The target is a bacterial acylphosphatase.

Target sequence: METMHLLISGKVQGVFFRETSRRLAEKLHINGWIKNCADGKVEAVVTGDKSEVEQFIEFCKTGPERAFVEKVEVSKREKTDFKKFEVIRNH

Starting nanobody (VHH), numbered sequentially along the chain: QLQLVESGGGLVQAGGSLRLSCTASGSYSRMGWFRQGPGKEREFVASIRTSDGVTYYVDSVKGRFTISRDNAKNTLYLQMNSLKSEDTAVYYCAALPPGPFSGYTHWGKGTRVTVSS

However plausible they look, the structures and binding effects described here are computed predictions, not measurements.

## Design 1

Tyr104→Leu in the nanobody reduces predicted binding. The tyrosine only grazes target Thr62, and the leucine variant cannot be placed on the target with confidence, so its contacts are unknown. So light a contact does not explain the loss. The starting sequence remains the working design.

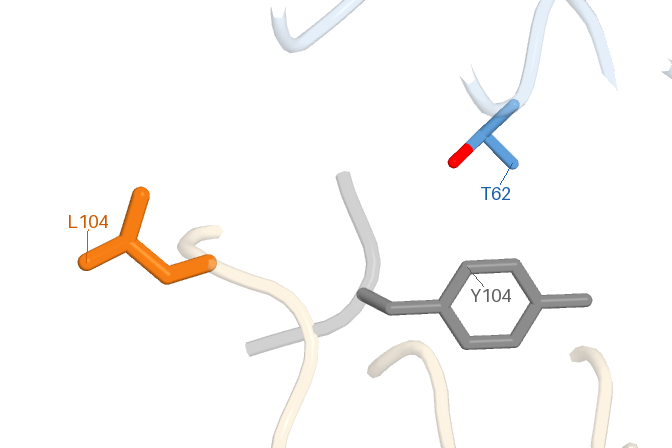
Tyr104→Leu overlaid on the earlier pose near target Thr62, with the old side chain gray, the new one orange and target residues blue. Each close-up shows one of several predicted models, with close polar atoms joined by dashes; a bond that most other predictions lack is treated as absent in the text.

## Design 2

With Arg30→Met/Val54→Trp, predicted affinity falls. In the working design, Arg30 hydrogen-bonds to the backbone of Glu65 and Ala67 in a target loop, and both substituted residues rest against that loop's Phe68. The variant has no reliable pose. Methionine cannot replace arginine's hydrogen bonds, and tryptophan may crowd the loop, so either could be responsible.

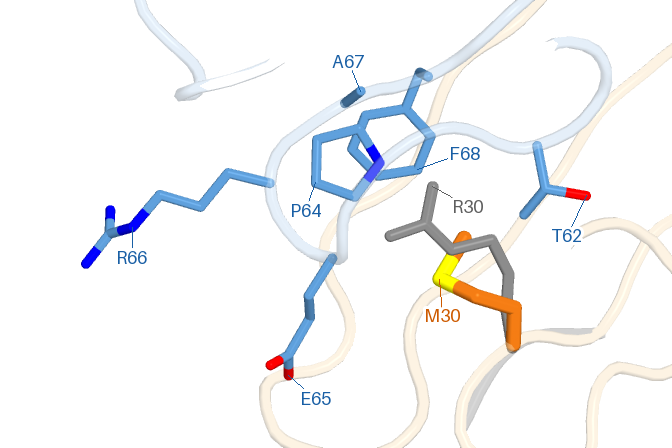
Arg30→Met overlaid on the earlier pose beside target Glu65, Ala67 and Phe68.

## Design 3

Arg49→Thr/Tyr56→Phe lowers predicted affinity. Nanobody Arg49 hydrogen-bonds to the target's Glu65 backbone and touches Phe68, while Tyr56 lies against target Gly10, Lys11, Phe68 and Glu70 and hydrogen-bonds to Glu70. The new arrangement is uncertain, but threonine is probably too short to reach the backbone, and phenylalanine lacks tyrosine's hydroxyl. Each substitution may therefore cost a hydrogen bond.

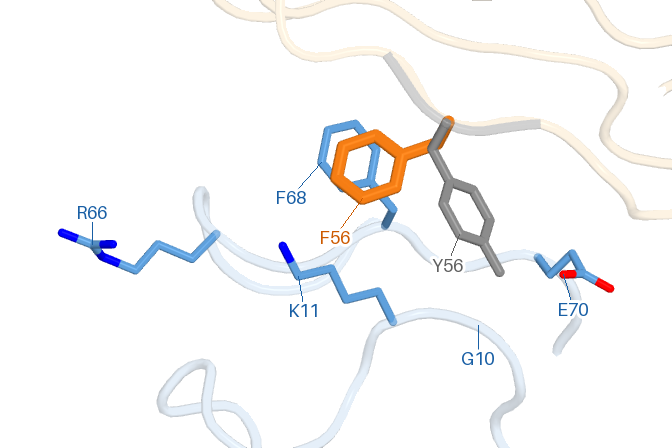
Tyr56→Phe superimposed on the earlier pose, with target Gly10, Lys11, Phe68 and Glu70.

## Design 4

Predicted binding is reduced by Arg30→Leu/Arg49→Lys. Both arginines donate hydrogen bonds to the target backbone at Glu65, and without them no convincing complex emerges. Leucine has no side-chain donor, and lysine keeps the charge but lacks arginine's flat, branched guanidinium group. Their separate effects cannot be read from this pair.

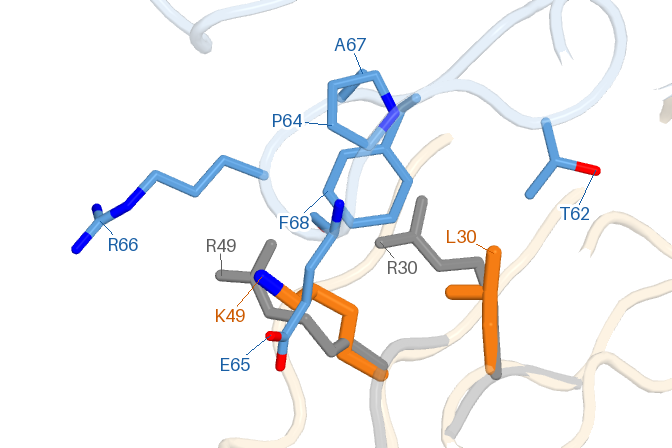
Arg30→Leu/Arg49→Lys on the earlier pose, beside the target segment from Pro64 to Phe68.

## Design 5

Phe101→Arg/Gly103→Val reduces predicted binding. Nanobody Phe101 sits against Thr20, Leu24 and Phe59 on the target's helices, and Gly103 just brushes target Glu58 and Thr62. The variant's position is unresolved. A charged arginine may suit the largely nonpolar patch poorly, or valine may not fit where glycine does.

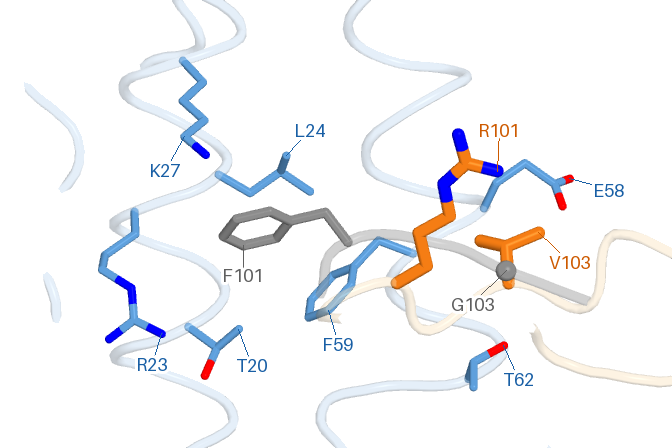
Phe101→Arg/Gly103→Val overlaid on the earlier pose among target Thr20, Leu24, Glu58, Phe59 and Thr62.

## Design 6

For Tyr104→Phe, predicted affinity falls. Only a hydroxyl is removed from a residue that hardly reaches target Thr62, yet the complex is no longer confidently modelled. Since leucine also does worse here, the hydroxyl may matter, although the contacts do not show how.

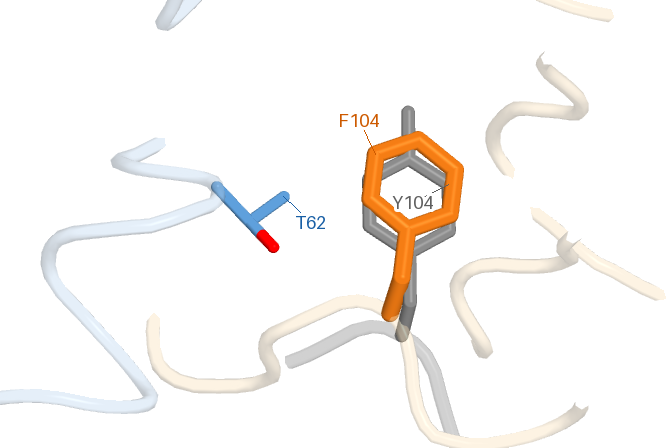
Tyr104→Phe superimposed on the earlier pose next to target Thr62.

## Design 7

Arg30→Tyr/Val54→Leu weakens predicted binding. Both new side chains could in principle lie against target Phe68, as the old ones do, but there is no dependable pose to confirm it. One possible reason is that tyrosine cannot reproduce arginine's bonds to the target backbone at Glu65 and Ala67. The larger leucine may also contribute.

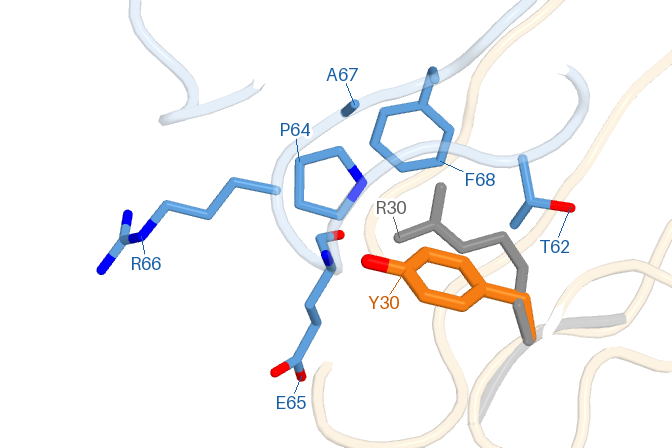
Arg30→Tyr on the earlier pose, with target Glu65, Ala67 and Phe68.

## Design 8

With Gly103→Ser/Tyr104→Pro, predicted binding is reduced. The original residues make only glancing contact around target Glu58 and Thr62, and the variant's contacts cannot be assigned. Proline removes the tyrosine side chain and restricts the backbone, which could distort this nanobody loop, but the pair does not isolate its effect.

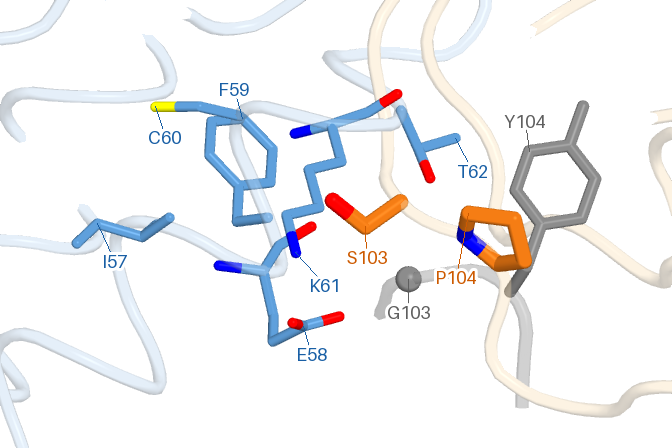
Gly103→Ser/Tyr104→Pro overlaid on the earlier pose along target residues Ile57 to Thr62.

## Design 9

Predicted affinity drops with Arg30→Phe/Phe101→Met. The substitutions remove a hydrogen-bond donor facing the target's Glu65 and Ala67 and an aromatic ring facing its Thr20, Leu24 and Phe59. No trustworthy pose results, and either loss could account for that. The working design is still the starting sequence.

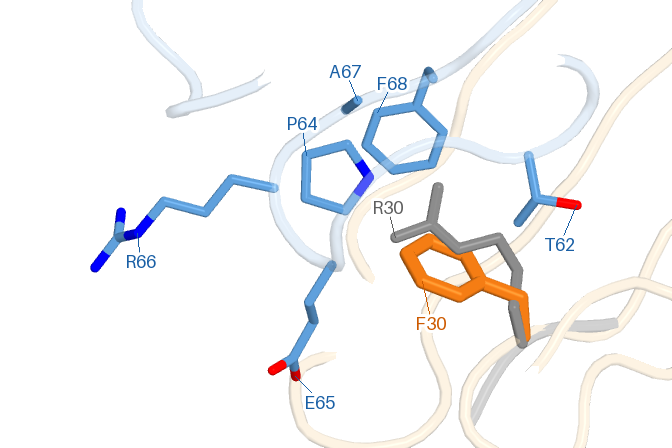
Arg30→Phe superimposed on the earlier pose near target Glu65, Ala67 and Phe68.

## Design 10

Val54→Ser/Tyr56→Trp improves predicted binding, and this variant becomes the working design. Ser54 still touches target Phe68. Trp56 keeps the tyrosine's contacts with target Gly10, Lys11, Phe68 and Glu70, including the hydrogen bond to Glu70. Elsewhere, nanobody Arg30 loses its contact with Phe68.

Because the partners at both substituted positions stay the same, the contacts alone do not explain the gain. Tryptophan may cover the patch more fully while its ring NH serves as a donor, but the serine could share the credit.

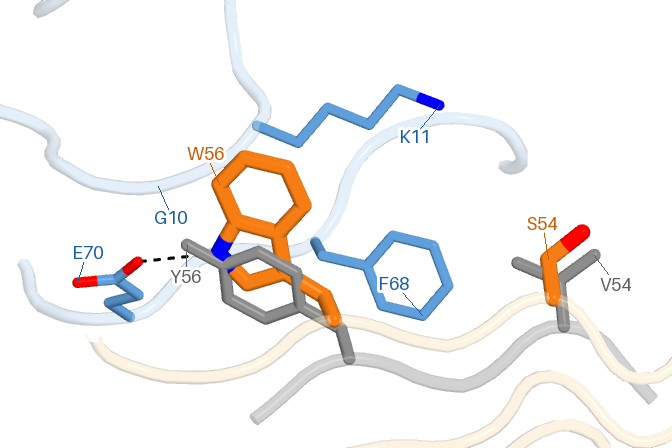
Val54→Ser/Tyr56→Trp with target Gly10, Lys11, Phe68 and Glu70.

## Design 11

With Arg30→Leu/Trp56→Tyr, predicted affinity falls sharply. The variant cannot be positioned reliably. Leucine cannot supply arginine's bonds to the target's Glu65 and Ala67 backbone, and tyrosine offers a smaller ring to target Lys11 and Phe68. Tyrosine does support a defined interface in the starting design, which casts suspicion on the leucine without isolating it.

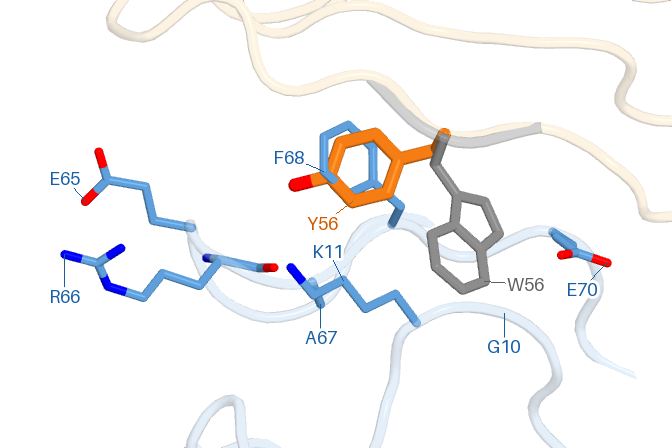
Trp56→Tyr overlaid on the earlier pose beside target Gly10, Lys11, Phe68 and Glu70.

## Design 12

Arg49→Lys/Ser102→Asp greatly reduces predicted binding. Before the change, Arg49 bonds to the target's Glu65 backbone and Ser102 lightly touches target Glu58 and Thr62. Afterward the pose is uncertain. Aspartate may be repelled by Glu58, and lysine may hold the backbone less well than arginine.

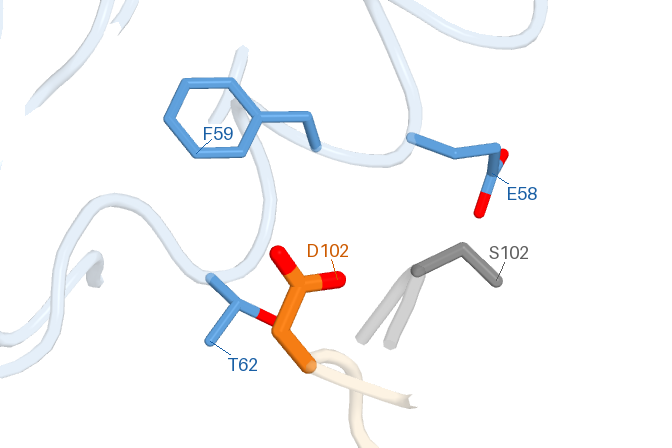
Ser102→Asp on the earlier pose, with target Glu58, Phe59 and Thr62.

## Design 13

Arg30→Trp/Ser102→Thr brings a large fall in predicted affinity. There is no credible pose to inspect, but a rigid tryptophan seems unlikely to bridge the target's Glu65 and Ala67 backbone as arginine does. Threonine adds only a methyl group near target Glu58 and Thr62, though its share of the loss is unknown.

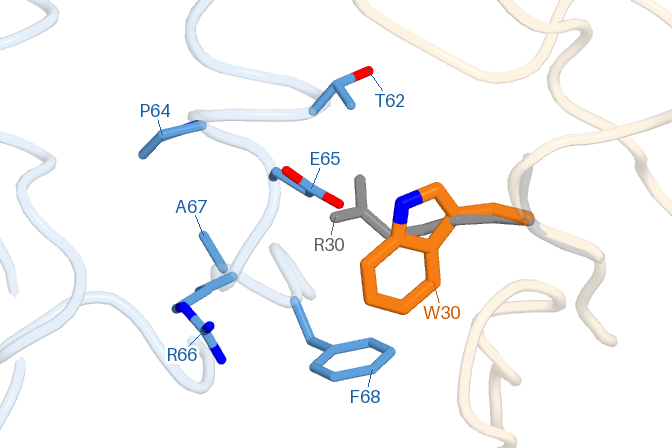
Arg30→Trp superimposed on the earlier pose beside target Glu65, Ala67 and Phe68.

## Design 14

Predicted affinity rises with Thr55→Tyr/Leu96→Arg, and both substitutions join the working design. Leu96 simply rests against target Thr62. Arg96 keeps that contact, adds a hydrogen bond to Thr62 and forms a salt bridge with target Glu65. Position 55 only skims target Phe68 before and after, so the arginine is the likelier contributor, although it is not tested alone.

Other nanobody residues adjust as well. Arg30 regains target Phe68, Arg49 settles against target Glu65 and Phe101 reaches target Arg23, while Ser47 loses contact with Phe68.

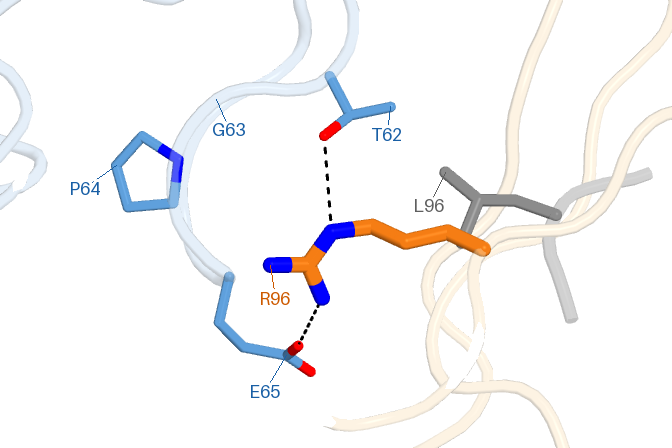
Leu96→Arg with target Thr62, Gly63, Pro64 and Glu65.

## Design 15

Arg30→Val strongly reduces predicted binding. Valine makes no hydrogen bonds to the target's Glu65 and Ala67 backbone and scarcely reaches Phe68. The effect spreads: nanobody Arg49 loses its packing against target Glu65, Ser54 leaves target Phe68 as Ser47 returns to it, and Arg96 loses its hydrogen bond to target Thr62.

This single substitution isolates position 30. It suggests that the arginine both grips the target loop and keeps neighboring contacts aligned, which fits every earlier replacement there.

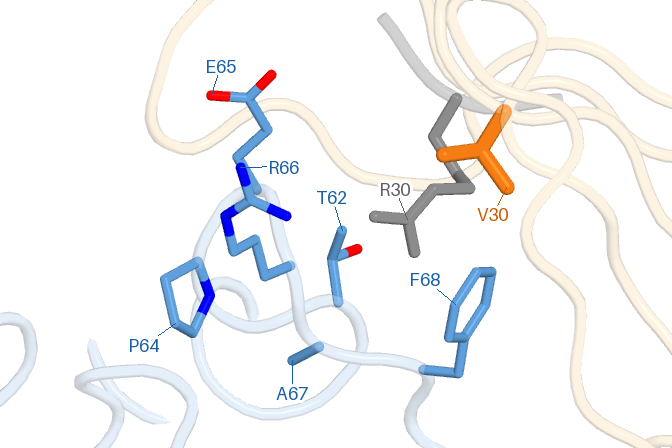
Arg30→Val beside target Thr62, Glu65, Ala67 and Phe68.

## Design 16

With Gly103→Ser, predicted binding is improved, and the serine is carried forward. Where glycine only brushes the target helix, serine fits against its Glu58, although nanobody Phe101 gives up contact with target Phe59. A small side chain seems to fill a gap here.

The same serine accompanies Tyr104→Pro in design 8, which now points toward the proline as the cause of that loss, though the backgrounds differ. The branched valine of design 5 is never tested alone.

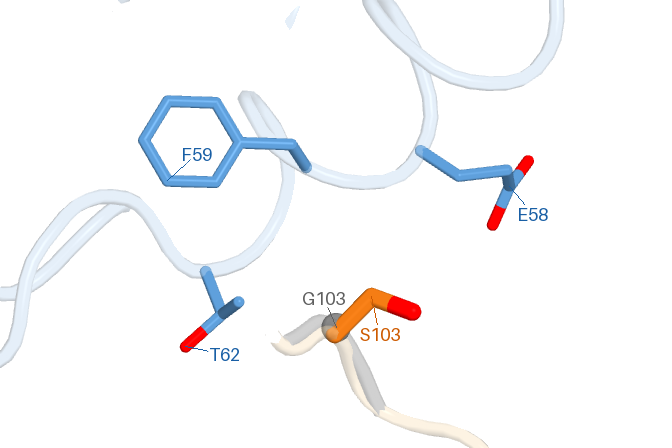
Gly103→Ser with target Glu58, Phe59 and Thr62.

## Design 17

Predicted affinity falls steeply with Arg30→Thr/Trp56→Tyr, so neither substitution is kept. Thr30 makes no lasting target contact in place of arginine's backbone bonds. Tyr56 still touches target Lys11 and Phe68 and hydrogen-bonds to Glu70, but trades packing against Glu70 for Gly10.

Nanobody Arg49 and Ser103 lose their packing against target Glu65 and Glu58, respectively, and Arg96 loses its bond to target Thr62. New contacts, from nanobody Val58 to Glu70, Phe101 to Phe59 and a Tyr104 backbone bond to Thr62, do not compensate. The resemblance to design 15 implicates the threonine, without clearing the tyrosine.

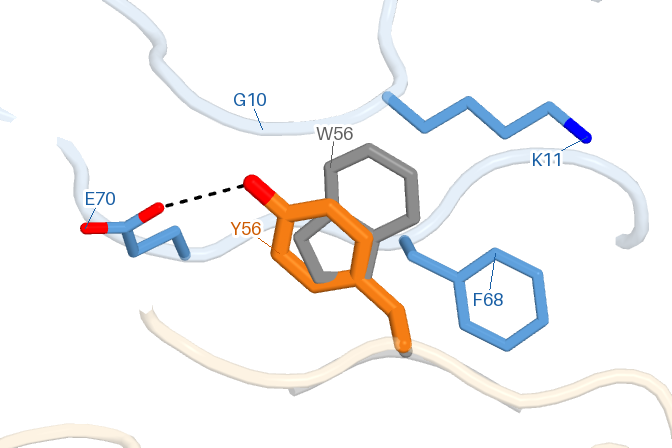
Trp56→Tyr with target Gly10, Lys11, Phe68 and Glu70.

## What the target asks of a binder

Design 16 is the best overall, carrying Val54→Ser/Thr55→Tyr/Tyr56→Trp/Leu96→Arg/Gly103→Ser. Its predicted binding is greatly improved over the start, and its interface is modelled with confidence.

Final sequence: QLQLVESGGGLVQAGGSLRLSCTASGSYSRMGWFRQGPGKEREFVASIRTSDGSYWYVDSVKGRFTISRDNAKNTLYLQMNSLKSEDTAVYYCAARPPGPFSSYTHWGKGTRVTVSS

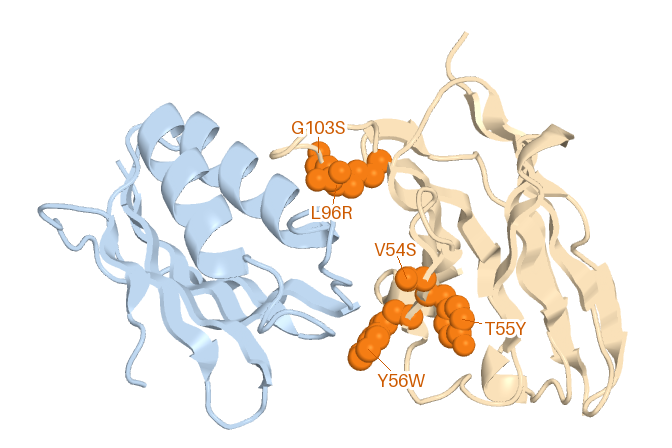
The whole final complex, with the target pale blue, the nanobody pale orange and side chains that differ from the start as orange spheres.

The predictions favor arginines gathered around the target's Glu65 loop. Nanobody Arg30, the best-supported requirement, bonds to the backbone of Glu65 and Ala67. Arg49 also holds the Glu65 backbone, while Arg96 pairs with that glutamate's charge and hydrogen-bonds to target Thr62 and the Gly63 backbone.

On either side, they favor aromatic rings. Nanobody Trp56 covers target Lys11, Phe68 and Glu70 and donates a hydrogen bond to Glu70, flanked by the nanobody's Ser54 and Phe44. Phe101 lies along the target helix bearing Thr20, Arg23, Leu24 and Lys27. Nearby, a small serine at nanobody position 103 meets target Glu58, and Tyr104 rests on target Thr62.

The predictions argue most clearly against replacing the nanobody's Arg30 or Tyr104, even though the tyrosine's contact looks minor. On the weaker evidence of paired substitutions, they also discourage shortening Arg49, removing the donor at position 56 or the ring at 101, and placing an acid at 102 near target Glu58.